How does a small protein hold on to a surface made mostly of hydrocarbon? This site on a bacterial family 19 glycoside hydrolase presents aliphatic and aromatic side chains on helices and loops, interspersed with polar groups. A binder must match its shape while paying for any polar atom it takes out of water.

Target sequence: MFGRFAIAESTLRVVHFIAQMMHESGALTREYENLNYSAQRLAQVWPCRFAPHGPLDPEAYANNPRKLANEVYGGRMGNTAPDDGYDYRGRGLLQLTGKGNYAAATCRVRCSLPGAPDFVREPDAVLAPAWCLAVAAAEWASRGCNELADANDLERITRRVNGGTTGLPERREWLRKTRLAWP

Starting binder, a 68-residue minibinder: FSDRVLQLIEMFKELGHPKFDRNLRRFKKYARKHADASDSRIVKAYLYIELSGDDSDDFDGVDFDAFV

This is the structural model for those sequences.
């Protein structure tokens, strides 16, 4: 699978992929993103959405992953139906998020593995052992991350994978450690 | 091994670590010595073996939680 996305062609590509994977998956401890927030935490993370600086009552969303996911992801990334934000929440090694991205992953994985299910119909299938690495590899390649890894550009990879630079120090530390292990 | 551990072995095989076979032997030795360890502990030990750069055959004293 990795050979079809050209990641295994260089040590530098592999160690950059691992650095993002380890951060996004919490060192392989996280299948689903954590959307179980306290009210205080919601106001800190989304200050423009939640009181005191936003219009929403954080107590109404606290410890409610479904309601929170639909609030923060609804209307984005192809999430057009009322429950799509929750149904297509972050999953897997690179935390695939959004109905449009699940549809694209289906197409990309099926190019190499034609037996793969429709991840839009079965979003939990992205976690299955048969598909989870292929989904992550396809997403990585589709975002042009191989070329950025060849340039050793951790920051631009992080922007492509995450949409910003959240967690860049941790990703840099994973890259540093992994480069020592992968001569 | 648990299904999770088997998945990790296959994943690191596909990633192409140049020492994969040696690391798998080191991991099997560790797992046999620590047959009562939790699945979480076994997973962290494998991550250390594959990702730390520690080539020693004896890493029982390593704090895997601090590494990950």

All structures and outcomes here are computed, and none has been confirmed by experiment. Each candidate makes one change to the reference, meaning the best design so far, and is compared with it.

## Candidate 1: L51V

Q: In your opinion, does L51V push the binder's predicted affinity up or down?

A: Down. From helix 3, the binder's L51 reaches target I18, M22 and W182. The shorter valine meets target W174 and T178 instead, so giving up that hydrophobic cluster is the likely cost. The starting design remains the reference.

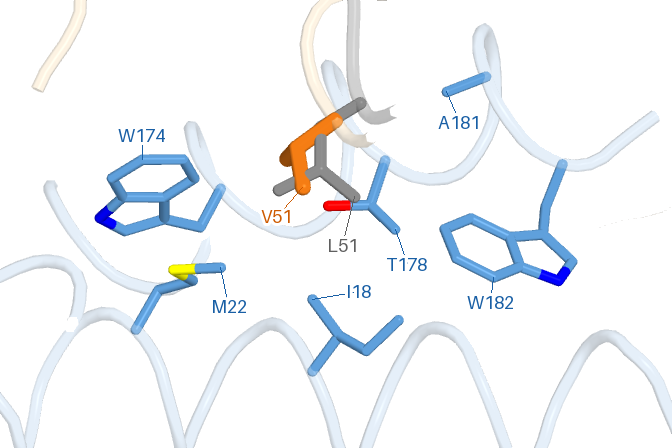
L51V, with the old side chain in gray, the new one in orange and target residues, including I18, M22, W174, T178 and W182, in blue. In every panel, a dashed line is a polar contact in that particular model; the description keeps to bonds found in a majority of the models.

## Candidate 2: H17E

Q: Would H17E hurt the binder's grip on the target?

A: Yes, it is predicted to weaken binding. The binder's loop residue H17 lies against target W182 and hydrogen-bonds to the backbone of target A181. Glutamate keeps the tryptophan contact but loses the bond, probably because a carboxylate cannot donate to a backbone carbonyl. A new bond from binder E14 to the backbone of target M1 does not compensate, and H17 stays.

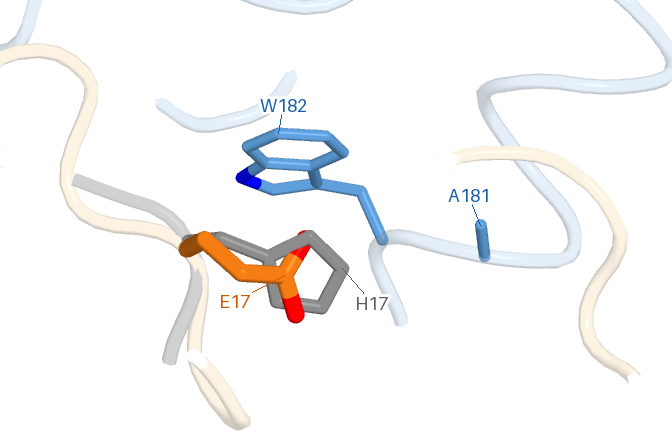
H17E beside target A181 and W182.

## Candidate 3: F67Q

Q: For predicted binding, is F67Q a gain, a loss or neutral?

A: A loss. In the binder's tail, F67 rests against target W174 and K177 and makes a backbone hydrogen bond to K177. The glutamine cannot be placed with confidence, so its contacts are uncertain. A flexible amide may be a poor substitute for a flat, nonpolar ring. F67 is kept.

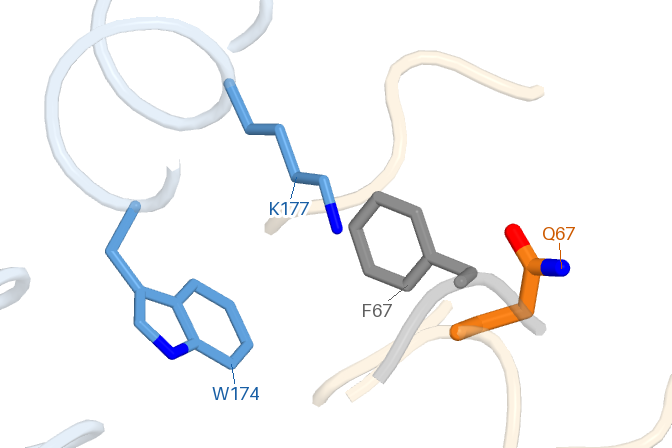
F67Q near target W174 and K177.

## Candidate 4: Q7I

Q: Which way do you expect Q7I to move affinity?

A: Up, by a large predicted margin. On helix 1, the binder's Q7 touches only target P129, whereas isoleucine also reaches target C132 and L133. Nearby, binder D3, R4 and E10 pick up contacts with target P129, L28 and L133, respectively. A branched hydrocarbon seems to suit this greasy patch much better than an amide. This candidate becomes the reference.

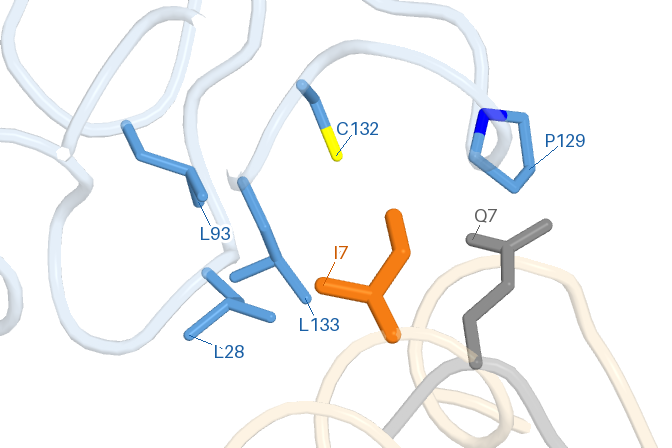
Q7I among target L28, L93, P129, C132 and L133.

## Candidate 5: F67N

Q: Would F67N loosen the binder's hold?

A: Yes, the modelled binding is weaker. Asparagine in the binder's tail preserves the backbone hydrogen bond to target K177 but loses the ring's contact with target W174 and K177. This suggests that the bond alone is not enough, and F67 stays.

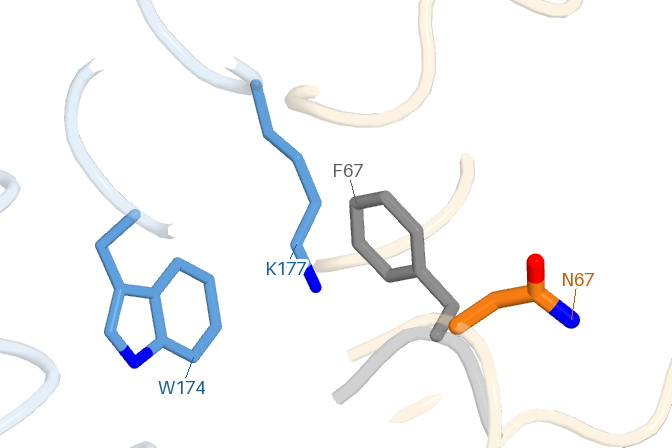
F67N near target W174 and K177.

## Candidate 6: E10T

Q: How would you label E10T for predicted binding: gain, loss or neutral?

A: Gain. Glutamate and threonine at this helix 1 position of the binder both touch target L133, and binder M11 actually loses touch with target F2, so the contacts offer no clear explanation. A small, uncharged side chain may simply sit more easily beside leucine than a carboxylate does. E10T joins Q7I in the reference.

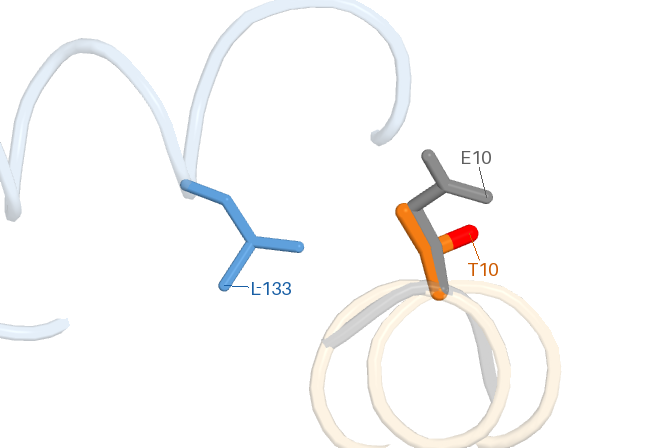
E10T beside target L133.

## Candidate 7: V68W

Q: What is your view on V68W: does affinity rise or fall?

A: It is predicted to fall sharply. V68, the binder's last residue, leans on target W174. Tryptophan keeps that contact, reaches target A27 and adds a backbone hydrogen bond to target K177. These additions do not account for the drop, though the bulky ring may be hard to accommodate. V68 is retained.

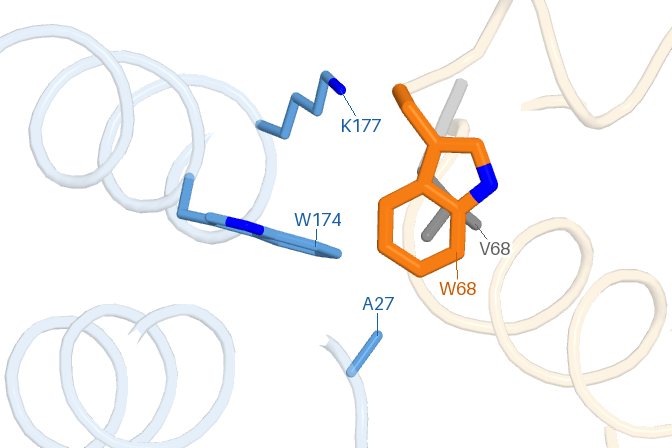
V68W with target A27, W174 and K177.

## Candidate 8: L15V

Q: Would L15V harm the binder's grip?

A: Yes, weaker binding is expected. At the end of helix 1, the binder's L15 nestles among target F2, V14, F17, I18 and W182. Valine no longer reaches F17 or I18, and binder P18 loses contact with target W182. Although binder M11 picks up target F2 and I18, the pocket appears to need leucine's length. The reference keeps L15.

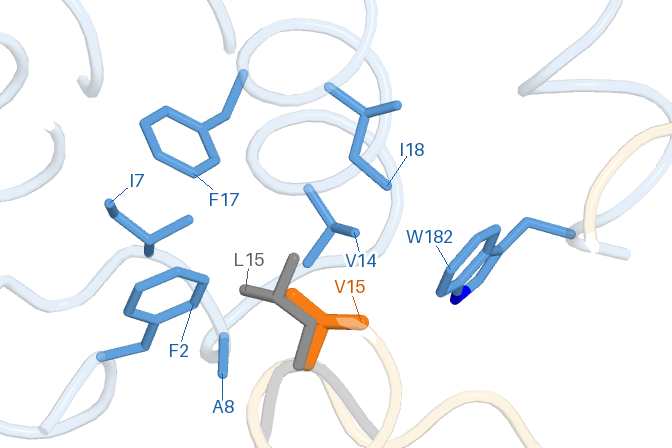
L15V among target F2, V14, F17, I18 and W182.

## Candidate 9: P18I

Q: Does P18I count as a gain, a loss or neutral for predicted binding?

A: A loss. The binder's loop residue P18 sits against target W182, while isoleucine finds no lasting partner. Binder L15 also slips away from target F17. Proline's rigid ring may both cover the tryptophan and shape the loop after helix 1. The change is dropped.

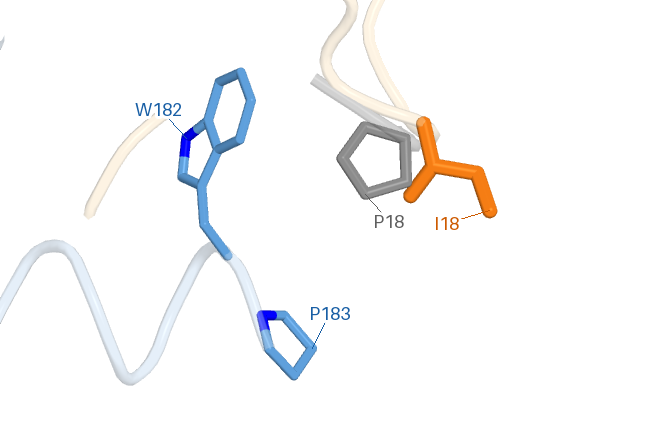
P18I near target W182 and P183.

## Candidate 10: F67M

Q: Would you say F67M sends affinity up or down?

A: Far down, in the prediction. In the current reference, the binder's F67 lies along target K177 and forms a backbone hydrogen bond with it. Methionine does the same, so the contacts leave the drop unexplained. Taken with the glutamine and asparagine results, it suggests that the ring's shape matters beyond its hydrophobicity. F67 remains.

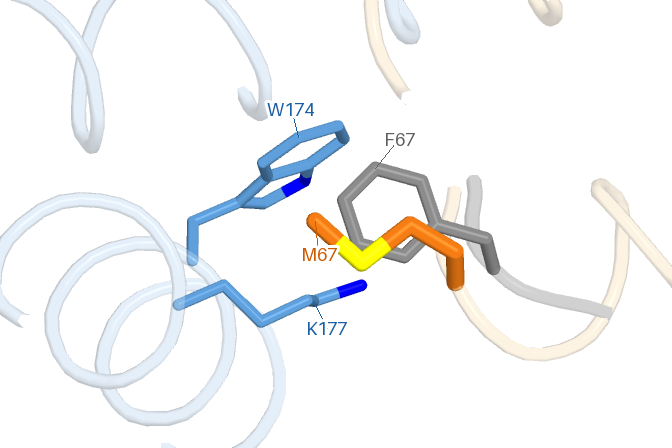
F67M near target W174 and K177.

## Candidate 11: R41T

Q: Would R41T weaken the binder's hold on the target?

A: No, predicted binding holds about steady. Neither arginine nor threonine at this helix 3 position of the binder makes a consistent contact with the target, which probably explains the indifference. Binder F67 and V68 gain contacts with target W174 and A27, respectively, to no clear benefit. The reference is unchanged.

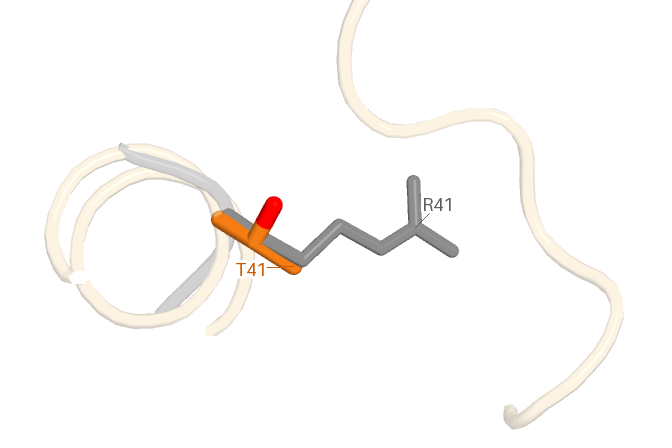
R41T, with no target residue near enough to be drawn.

## Candidate 12: L51H

Q: Gain, loss or neutral: where does L51H fall for predicted binding?

A: Loss. The binder's L51 now touches target T178. Histidine keeps that contact, hydrogen-bonds to T178 and reaches target W174, while binder L15 loses target F17. The new bond may not repay the cost of burying a polar ring. With valine also faring worse, leucine's combination of length and nonpolar character seems the better fit, and it stays.

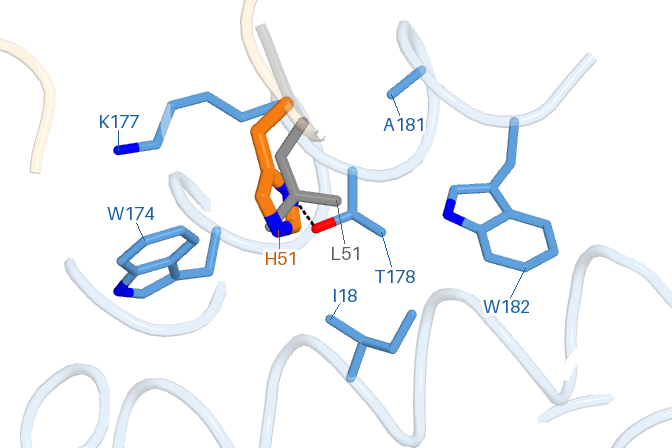
L51H among target I18, W174, K177, T178, A181 and W182.

## Candidate 13: E50K

Q: Do you think E50K raises or lowers affinity?

A: It lowers the predicted affinity. On the binder's helix 3, glutamate and lysine alike only graze target A181. Elsewhere, binder L51 gains A181, but binder L15 loses target F17 and binder P18 loses target W182. The charge reversal may act indirectly by disturbing those contacts. It is not carried forward.

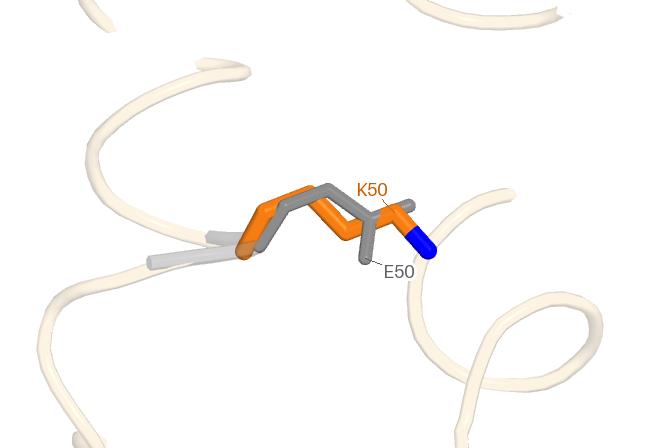
E50K, with no target residue close enough to appear.

## Candidate 14: I7Y

Q: Would I7Y hurt binding?

A: Yes, and the predicted loss is large. The binder's I7 fits among target L28, P129, C132 and L133. Tyrosine keeps all but L28, and binder R4 also loses its side-chain packing with that leucine. Since glutamine does much worse here too, the patch seems to prefer a compact aliphatic group to a longer one with a polar tip. I7 is kept.

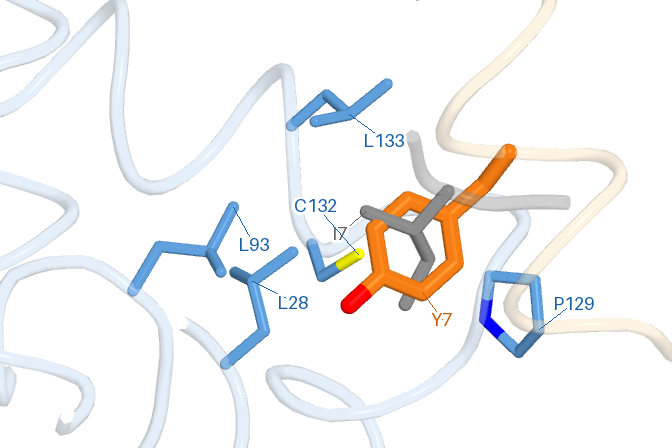
I7Y among target L28, L93, P129, C132 and L133.

## Candidate 15: F67Y

Q: Would you class F67Y as a gain, a loss or neutral in predicted binding?

A: Neutral. Like phenylalanine, tyrosine in the binder's tail lies along target K177 and makes the backbone hydrogen bond. Methionine does so too, yet only tyrosine matches the reference, which points to the aromatic ring as the useful feature. With no clear advantage to the change, F67 stays.

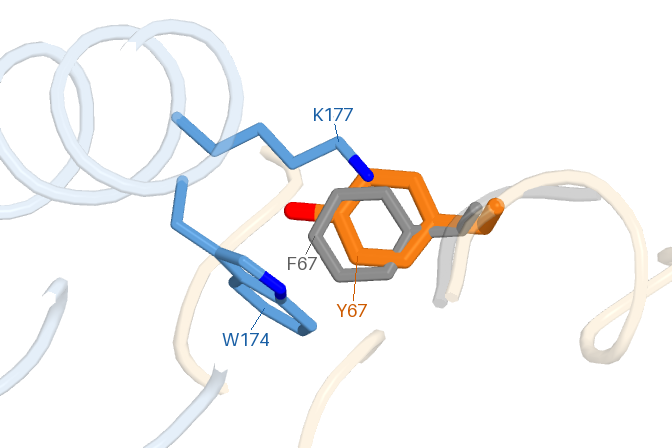
F67Y near target W174 and K177.

## Candidate 16: E50M

Q: In your judgment, does E50M shift affinity up or down?

A: Up, according to the prediction. Like the binder's glutamate, methionine only brushes target A181. The differences lie around the end of helix 1: binder L15 and G16 gain backbone hydrogen bonds to target W182, while L15 loses its packing against W182 and binder H17 its bond to target A181. Methionine outdoes both glutamate and lysine, so an uncharged side chain may help this region settle. E50M enters the reference.

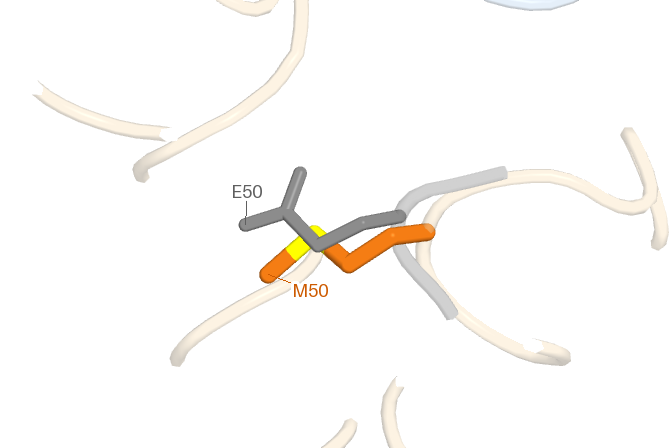
E50M, with no target residue within drawing range.

## Candidate 17: L8N

Q: Would L8N cost the binder some of its grip?

A: Yes, it is predicted to weaken binding greatly. On helix 1, the binder's L8 meets target L28. Asparagine still touches it, but sets a polar amide against hydrocarbon, which is probably costly. Binder F12 gains target M22, while binder L51 loses target T178. L8 is retained.

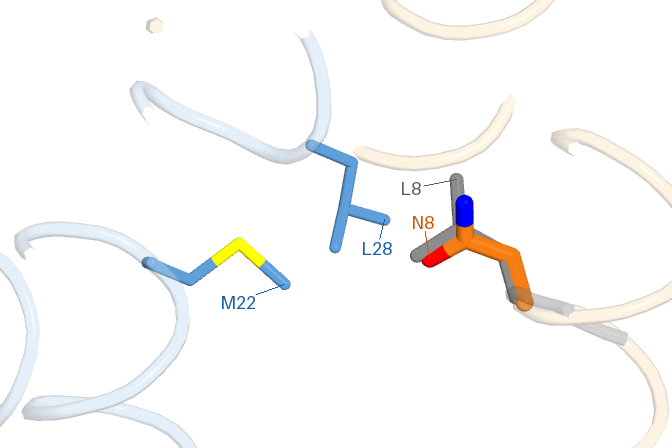
L8N near target M22 and L28.

## The resulting design

The best design overall is candidate 16, which carries Q7I, E10T and E50M. Its predicted binding is far better than that of the start, and its interface is modelled with confidence.

Final sequence: FSDRVLILITMFKELGHPKFDRNLRRFKKYARKHADASDSRIVKAYLYIMLSGDDSDDFDGVDFDAFV

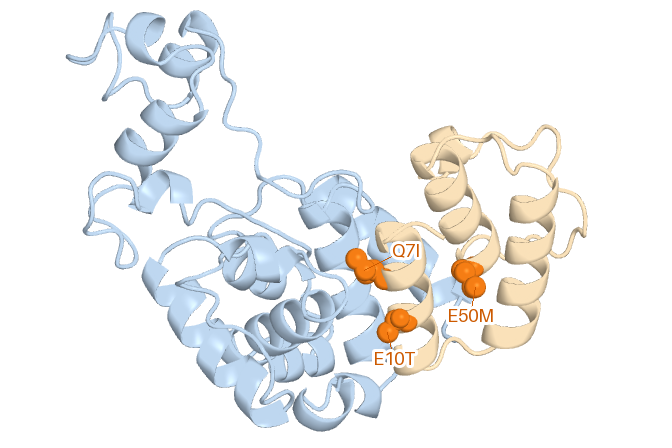
The whole final complex, with the target in pale blue, the binder in pale orange and the side chains that differ from the start as orange spheres.

## What this target wants

The predictions favor a well-fitted nonpolar face on the binder's helix 1. Position 7 does best with isoleucine against target L28, P129, C132 and L133. Position 8 favors leucine beside target L28, and position 15 favors leucine long enough to reach target F17 and I18. Uncharged threonine is preferred to glutamate at position 10. Binder R4, M11 and F12 also line the interface, but alternatives are untested.

In the following loop, the predictions favor keeping binder H17 and P18 against target W182. On helix 3 they favor leucine at 51 and methionine over either charged residue tried at 50, while position 41 tolerates threonine. The tail does best with phenylalanine or tyrosine at 67, beside target K177, and with valine rather than tryptophan at 68.

The predictions argue against polar groups at binder positions 7, 8 and 51, shortening the leucines at 15 and 51, removing the ring at 67 and adding bulk at 7 or 68. An extra contact or hydrogen bond does not by itself mean stronger predicted binding; the size and chemistry of the side chain appear to matter more.